Researcher: The target is the flagellar protein FliT from Planctomycetota, possibly just one domain of it. The site is a largely helical surface with an adjoining loop, and the binder is a nanobody.

Target sequence: MQNNTTEVLTDEDARQMTAYLEDLMSRQIQKLQQYDLDAAMRIAEESQSLSEKITQASILSRPGFEEQRDRIQGLYKELCLTIASQRHEVSDKLGQIRTGLRTLGTYAGK

Starting nanobody: EVQLVESGGGLVQAGGSLRLSCVASGITSKPKNAAWYRQPPGNERDWVATIFDVVTIVADSVKGRFTVSRDNAKNTLYLQMNSLEPEDTATYYCWDYNKRIWGQGTLVTVSS

Predicted structure:
Amino acid sequence: MQNNTTEVLTDEDARQMTAYLEDLMSRQIQKLQQYDLDAAMRIAEESQSLSEKITQASILSRPGFEEQRDRIQGLYKELCLTIASQRHEVSDKLGQIRTGLRTLGTYAGK
Amino acid sequence: EVQLVESGGGLVQAGGSLRLSCVASGITSKPKNAAWYRQPPGNERDWVATIFDVVTIVADSVKGRFTVSRDNAKNTLYLQMNSLEPEDTATYYCWDYNKRIWGQGTLVTVSS
């Protein structure tokens, strides 16, 4: 069953919804780049809820919304790349800590 | 000059209800696309609910208990809060997405 309340949503209001999602996704990326995972997750609840409504109403499939769809897809890709970059950087730093203390492990074995 | 003014906060016992109002004053008076956020004591602002015309979304923690609505004739945004819990204690803020302004907040205290 589709959400019938969205069938009265004008293109102007639909563009406001997509712009709001873009703003939320940009702020999520910014908070992730700052390693503020708690803030990023708080924003994620709102962006996920909004994304679900946009999808249910087929807003990004409307004629004239191709540019908005492309921008949101680009933001999603940037979000994914940001997450991957942060995981790699953290893994490298954790490896450096382990390597720097490796001698302590050999003392325990010898 | 545009200001958002929240009202309707207060002290209420758990299980009670409150209705918050947000009114825009000044030259442009209509909070068309807006949201409610709340800031519990000592914490960051959390999203509560958003309205775009007739489309509403609410946070999972308040789903089924809180309802956002708008009265265009009065240029007023409402947050109806039912089945209040002590965890709902916070200062509630209205945010106008188009004007990018916050209200001053209204305190809701839910006692156990």

Modeller: Numbering is sequential along each chain, with no antibody scheme. These structures and binding effects are model predictions, so experiments might disagree.

Researcher: Do F52D and D53H, in the nanobody's CDR2, tend to improve or spoil binding?

Modeller: They are predicted to spoil it badly. Originally, Phe52 rests against the target's Gln16, Met17, Tyr20 and Leu50, while Asp53 faces a like charge in target Asp13. The variant cannot be placed reliably. A carboxylate probably suits that greasy patch poorly, though either mutation could be responsible.

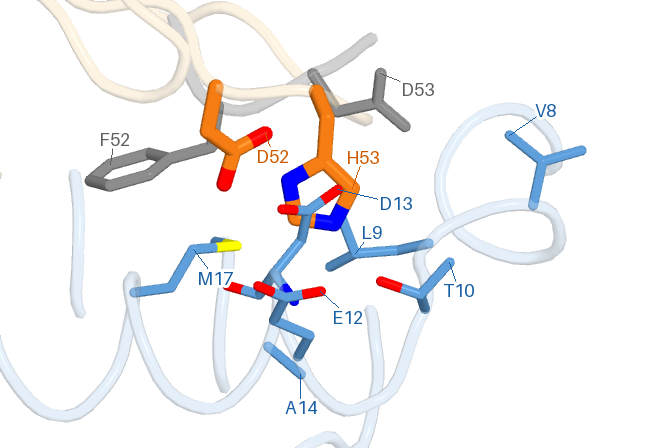
F52D and D53H laid onto the earlier pose near target Asp13 and Met17, with old side chains gray, new ones orange and target residues blue. Throughout, dashed lines are the polar contacts of just the one model drawn; the discussion ignores those that don't recur across predictions.

Researcher: How would affinity compare with V54W and A59N, also in CDR2?

Modeller: Predicted affinity is lower. Val54 only grazes target Val8, and Ala59 target Glu45. Those faint contacts explain little, and the variant's pose is uncertain.

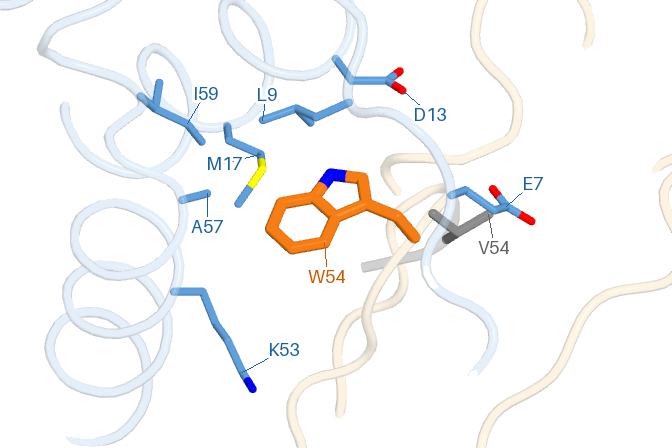
V54W with target Glu7, Leu9, Asp13 and Met17.

Researcher: Would swapping to F52Y with V54L improve our hit?

Modeller: No, a large predicted setback, with no dependable pose. Tyrosine may bring an unwelcome hydroxyl toward target Met17 and Leu50, but leucine could share the blame.

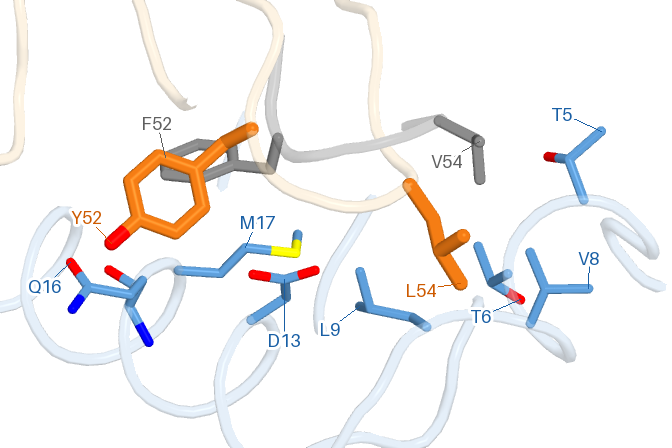
F52Y and V54L laid onto the earlier pose near target Val8, Leu9, Gln16 and Met17.

Researcher: Is the variant with K32F in CDR1 and I57L in CDR2 stronger or weaker?

Modeller: Much weaker in the predictions, and its placement is unresolved. Phenylalanine cannot keep Lys32's salt bridges to target Glu12 and Asp13. Leucine also reshapes the side chain that meets target Ser49, Leu50 and Lys53.

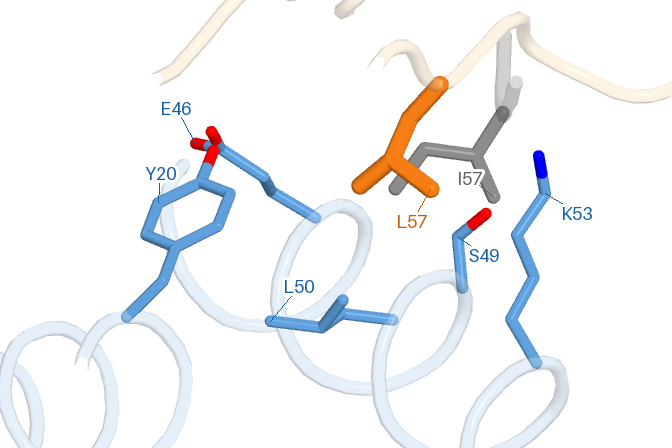
I57L with target Ser49, Leu50 and Lys53.

Researcher: Suppose T56S and A59I were present in CDR2. Would it be a poorer binder?

Modeller: Yes, a poorer one is predicted. Thr56 hardly reaches target Lys53, and Ala59 is similarly peripheral. Without a trustworthy new pose, the cause is unclear.

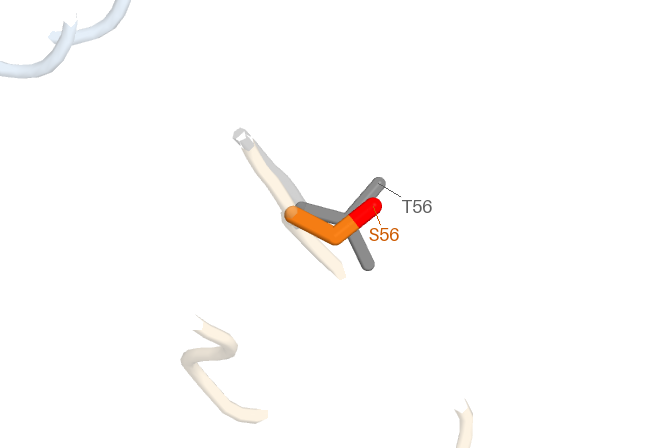
T56S, with no target residue near enough to draw.

Researcher: Does A59S, with Y97W in CDR3, confer improved recognition?

Modeller: Yes, predicted recognition improves, and this becomes the working design. Ser59 gains a hydrogen bond to target Glu45. Tyr97 lay against target Tyr20 and bonded to the backbone there and at Ala19. Trp97 covers both residues and hydrogen-bonds to target Asp23, plausibly benefiting from a broad ring that carries a donor.

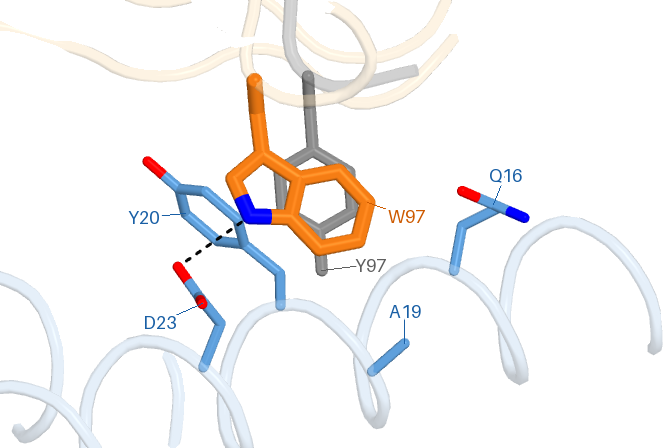
Y97W with target Ala19, Tyr20 and Asp23.

Researcher: Does W97R then help or spoil binding?

Modeller: It is predicted to spoil it. Arginine keeps contact with target Tyr20 but loses Ala19 and the Asp23 bond. A positive charge near an acid apparently does not guarantee a salt bridge.

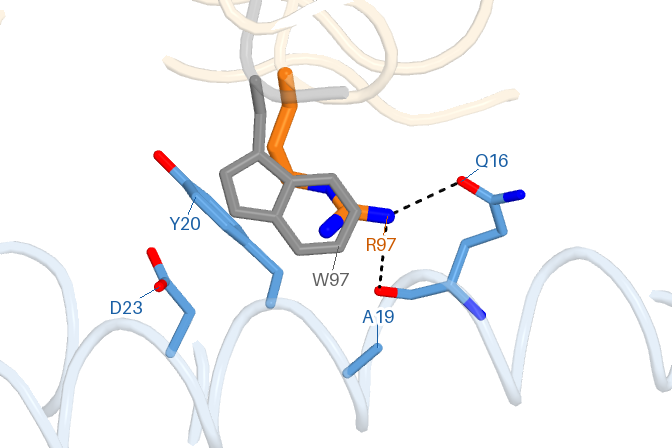
W97R with target Ala19, Tyr20 and Asp23.

Researcher: Imagine V55I in CDR2 together with W97I. How would affinity compare?

Modeller: Predicted affinity is roughly unchanged, so we keep the working design. Ile97 retains only target Tyr20, while Ile55 adds target Leu9 and Met17 to valine's contact with Lys53. That extra nonpolar contact may offset the loss.

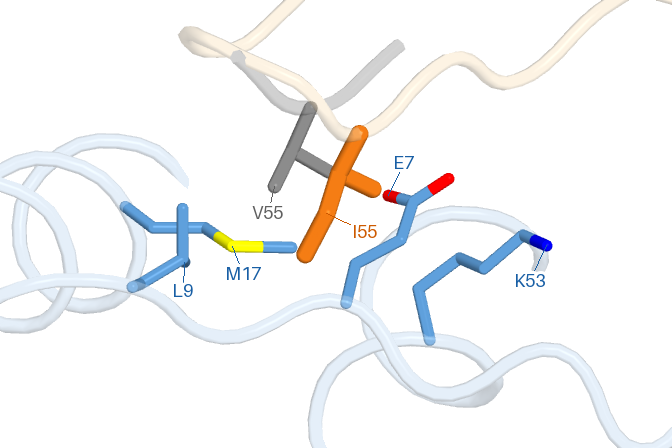
V55I with target Leu9, Met17 and Lys53.

Researcher: Would T50D and F52N, both in CDR2, be an improvement?

Modeller: No, a major predicted setback, leaving the pose undetermined. Thr50 touches target Tyr20 and hydrogen-bonds to Glu46, which an aspartate would probably repel. Asn52 also removes the ring from the hydrophobic patch.

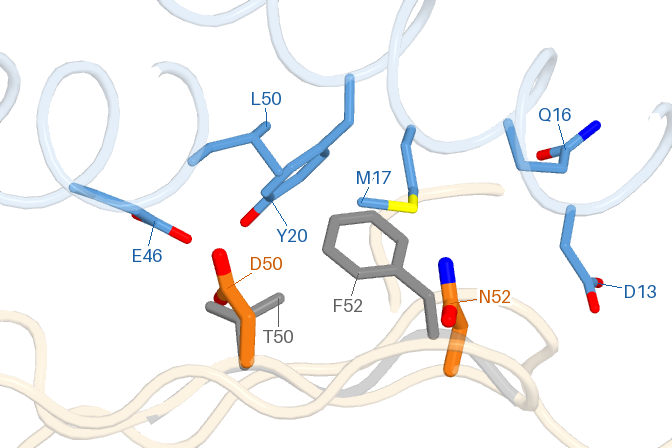
F52N and T50D laid onto the earlier pose near target Met17, Tyr20, Glu46 and Leu50.

Researcher: Is F52W alone stronger or weaker?

Modeller: Neither; it is modelled as equivalent and is not kept. Tryptophan meets the same target residues as phenylalanine: Met17, Tyr20 and Leu50. The patch seems to accept either large, hydrophobic ring.

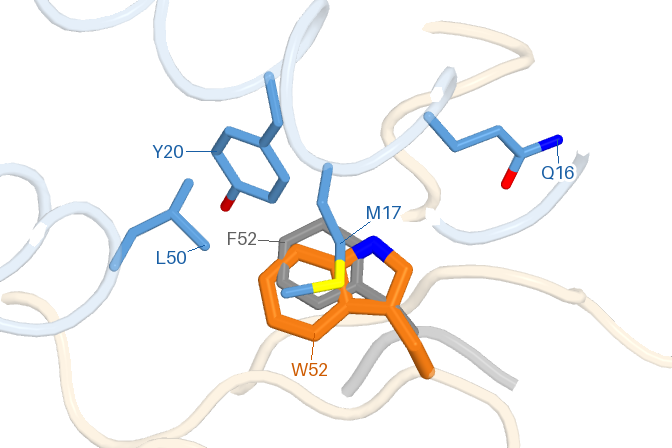
F52W with target Met17, Tyr20 and Leu50.

Researcher: Would A35L in CDR1 with N98G in CDR3 make a poorer binder?

Modeller: Yes, according to the prediction. Leu35 contacts target Tyr20 more fully than alanine, but Gly98 gives up the hydrogen bond to target Gln16. The nanobody's Thr50 also loses both partners, and its Phe52 loses target Leu50, so leucine may be crowding its neighbours.

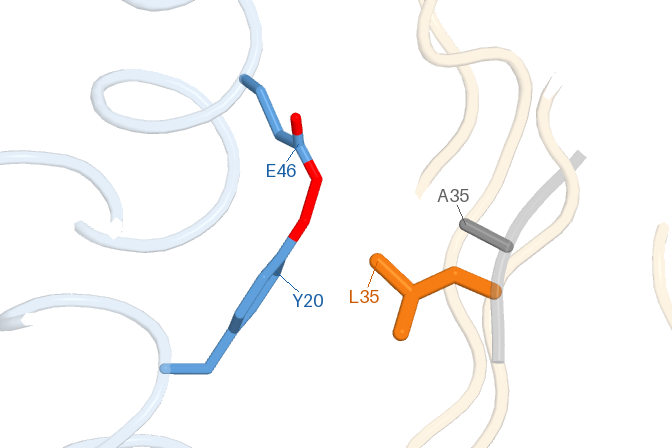
A35L with target Tyr20 and Glu46.

Researcher: Does N33Q in CDR1 improve recognition?

Modeller: Yes, computed recognition improves, making this the working design. Position 33 trades a hydrogen bond to target Gln16 for contact with Tyr20. The nanobody's Lys32 gains a salt bridge to target Glu12 and contact with Gln16, and its Val54 reaches target Leu9. Together these seem to outweigh a lost salt bridge between nanobody Arg100 and target Asp23.

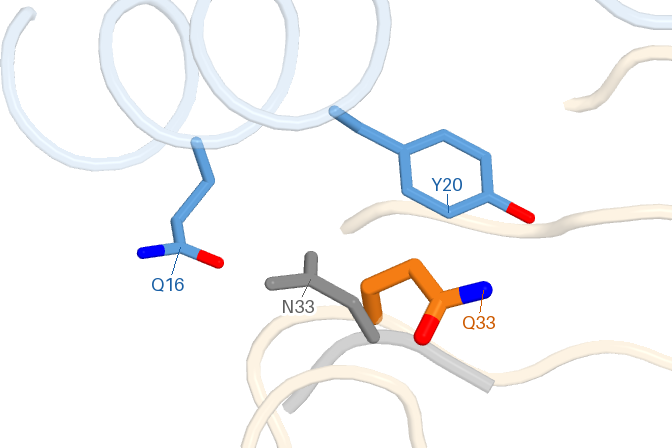
N33Q with target Gln16 and Tyr20.

Researcher: Does reverting with S59A help or hurt?

Modeller: It seems to do neither in the predictions, and serine stays. Losing the hydrogen bond to target Glu45 costs little, which suggests that Y97W supplied most of the earlier paired gain.

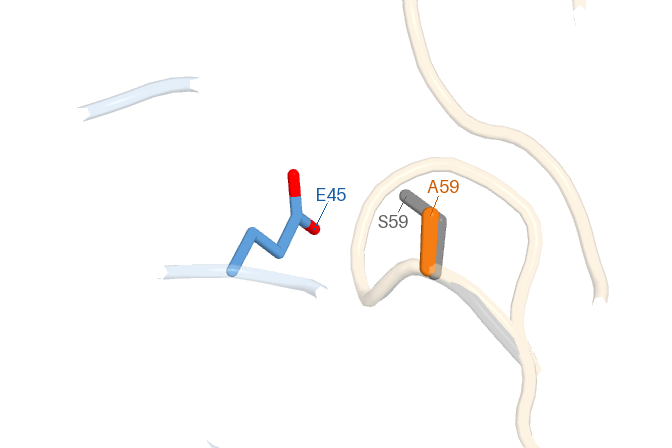
S59A with target Glu45.

Researcher: How would affinity compare with only K32N?

Modeller: It is expected to be lower. Lysine forms a salt bridge with target Glu12 and lies along Gln16, whereas asparagine merely brushes Gln16. Reach and positive charge both appear useful here.

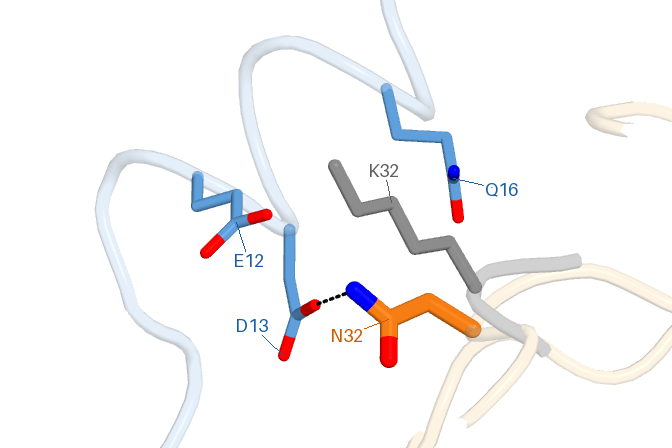
K32N with target Glu12, Asp13 and Gln16.

Researcher: Would swapping to I57V with W97P improve our hit?

Modeller: No, a severe predicted setback. The shorter Val57 loses target Leu50, and Pro97 loses target Ala19 and Asp23. Proline may also distort CDR3, since the neighbouring Asn98 drops its bond to target Gln16. The two mutations' effects cannot be separated.

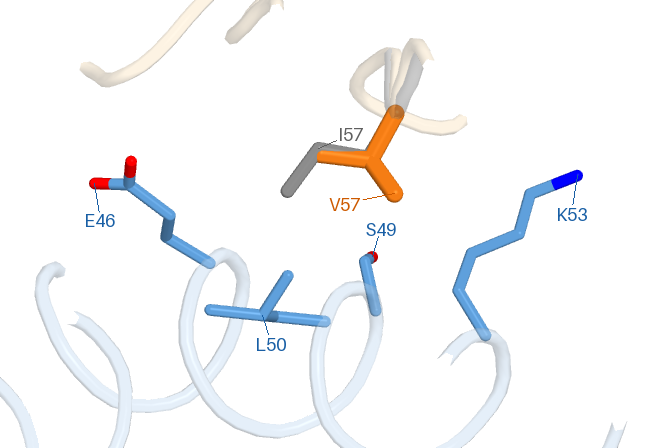
I57V with target Ser49, Leu50 and Lys53.

Researcher: Is Q33V with T56W stronger or weaker?

Modeller: Stronger, as modelled, and both enter the working design. Val33 meets target Tyr20 as glutamine did, and Trp56, like threonine, scarcely touches target Lys53. The contacts do not explain the gain or show which mutation provides it.

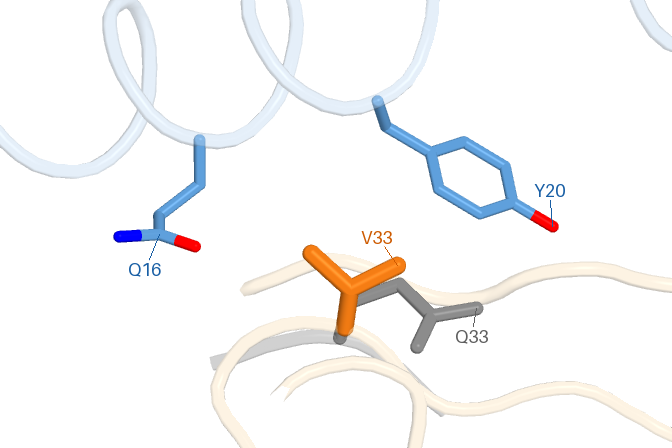
Q33V with target Gln16 and Tyr20.

Researcher: Suppose V54K were present. Would it be a poorer binder?

Modeller: No, it is predicted to be about as good, and valine stays. Contact shifts from Glu7 and Leu9 to Val8 in the target's loop, which seems able to accommodate either side chain.

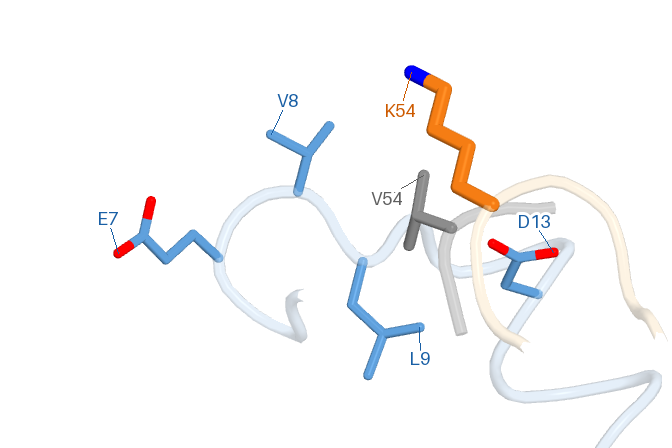
V54K with target Glu7, Val8 and Leu9.

Researcher: Does combining D53A with V54K improve recognition?

Modeller: No, predicted recognition is unaffected, so neither is adopted. Ala53 touches target Asp13 as aspartate did, Lys54 skims the target's N-terminal stretch, and nanobody Trp56 gains a backbone hydrogen bond at target Asn4. As V54K alone is neutral, removing the acid appears to offer little.

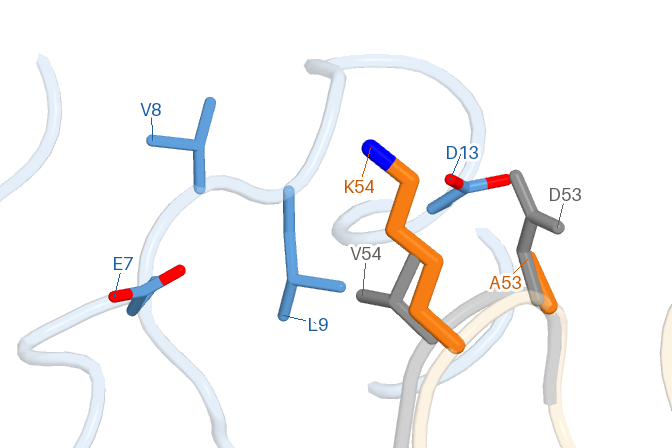
V54K and D53A with target Val8, Leu9 and Asp13.

Researcher: Which design is best overall?

Modeller: The working design, carrying N33V, T56W, A59S and Y97W relative to the start. Its predicted binding is far better, and its interface is modelled with confidence.

Final nanobody: EVQLVESGGGLVQAGGSLRLSCVASGITSKPKVAAWYRQPPGNERDWVATIFDVVWIVSDSVKGRFTVSRDNAKNTLYLQMNSLEPEDTATYYCWDWNKRIWGQGTLVTVSS

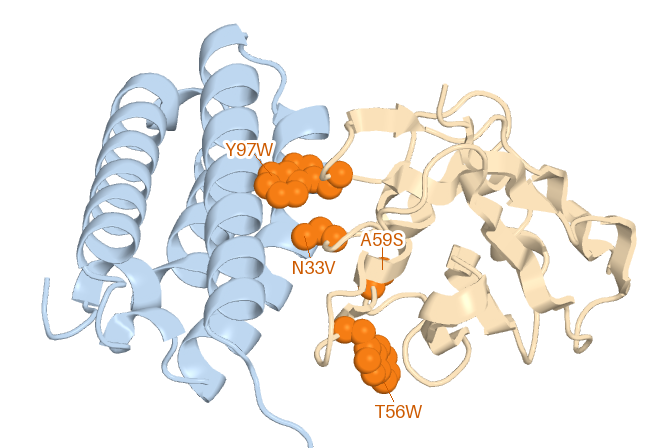
The final complex, with the target pale blue, the binder pale orange and side chains that differ from the start as orange spheres.

Researcher: What does this target want from a binder?

Modeller: The predictions favor hydrophobic cover for the target's Met17, Tyr20 and Leu50. On the nanobody, that means phenylalanine or tryptophan at 52 and isoleucine at 57, with Val33, Thr50 and Trp95 also meeting Tyr20. Tryptophan at 97 adds a bond to target Asp23, although isoleucine is tolerated there when paired with Ile55.

Around that core, they favor polar partners: Lys32 for target Glu12, Asn98 for target Gln16, and Thr50 for target Glu46. The framework's Tyr37 and Trp47 also bond to that glutamate, but are never varied. Nanobody positions 54 and 59 tolerate some changes, though not demonstrably bulky hydrophobic ones.

The predictions argue against asparagine at 32 and arginine at 97. On evidence from paired mutations only, they also disfavor small polar residues or tyrosine at 52, an acid at 50, leucine at 35, glycine at 98, proline at 97, and reshaping Ile57.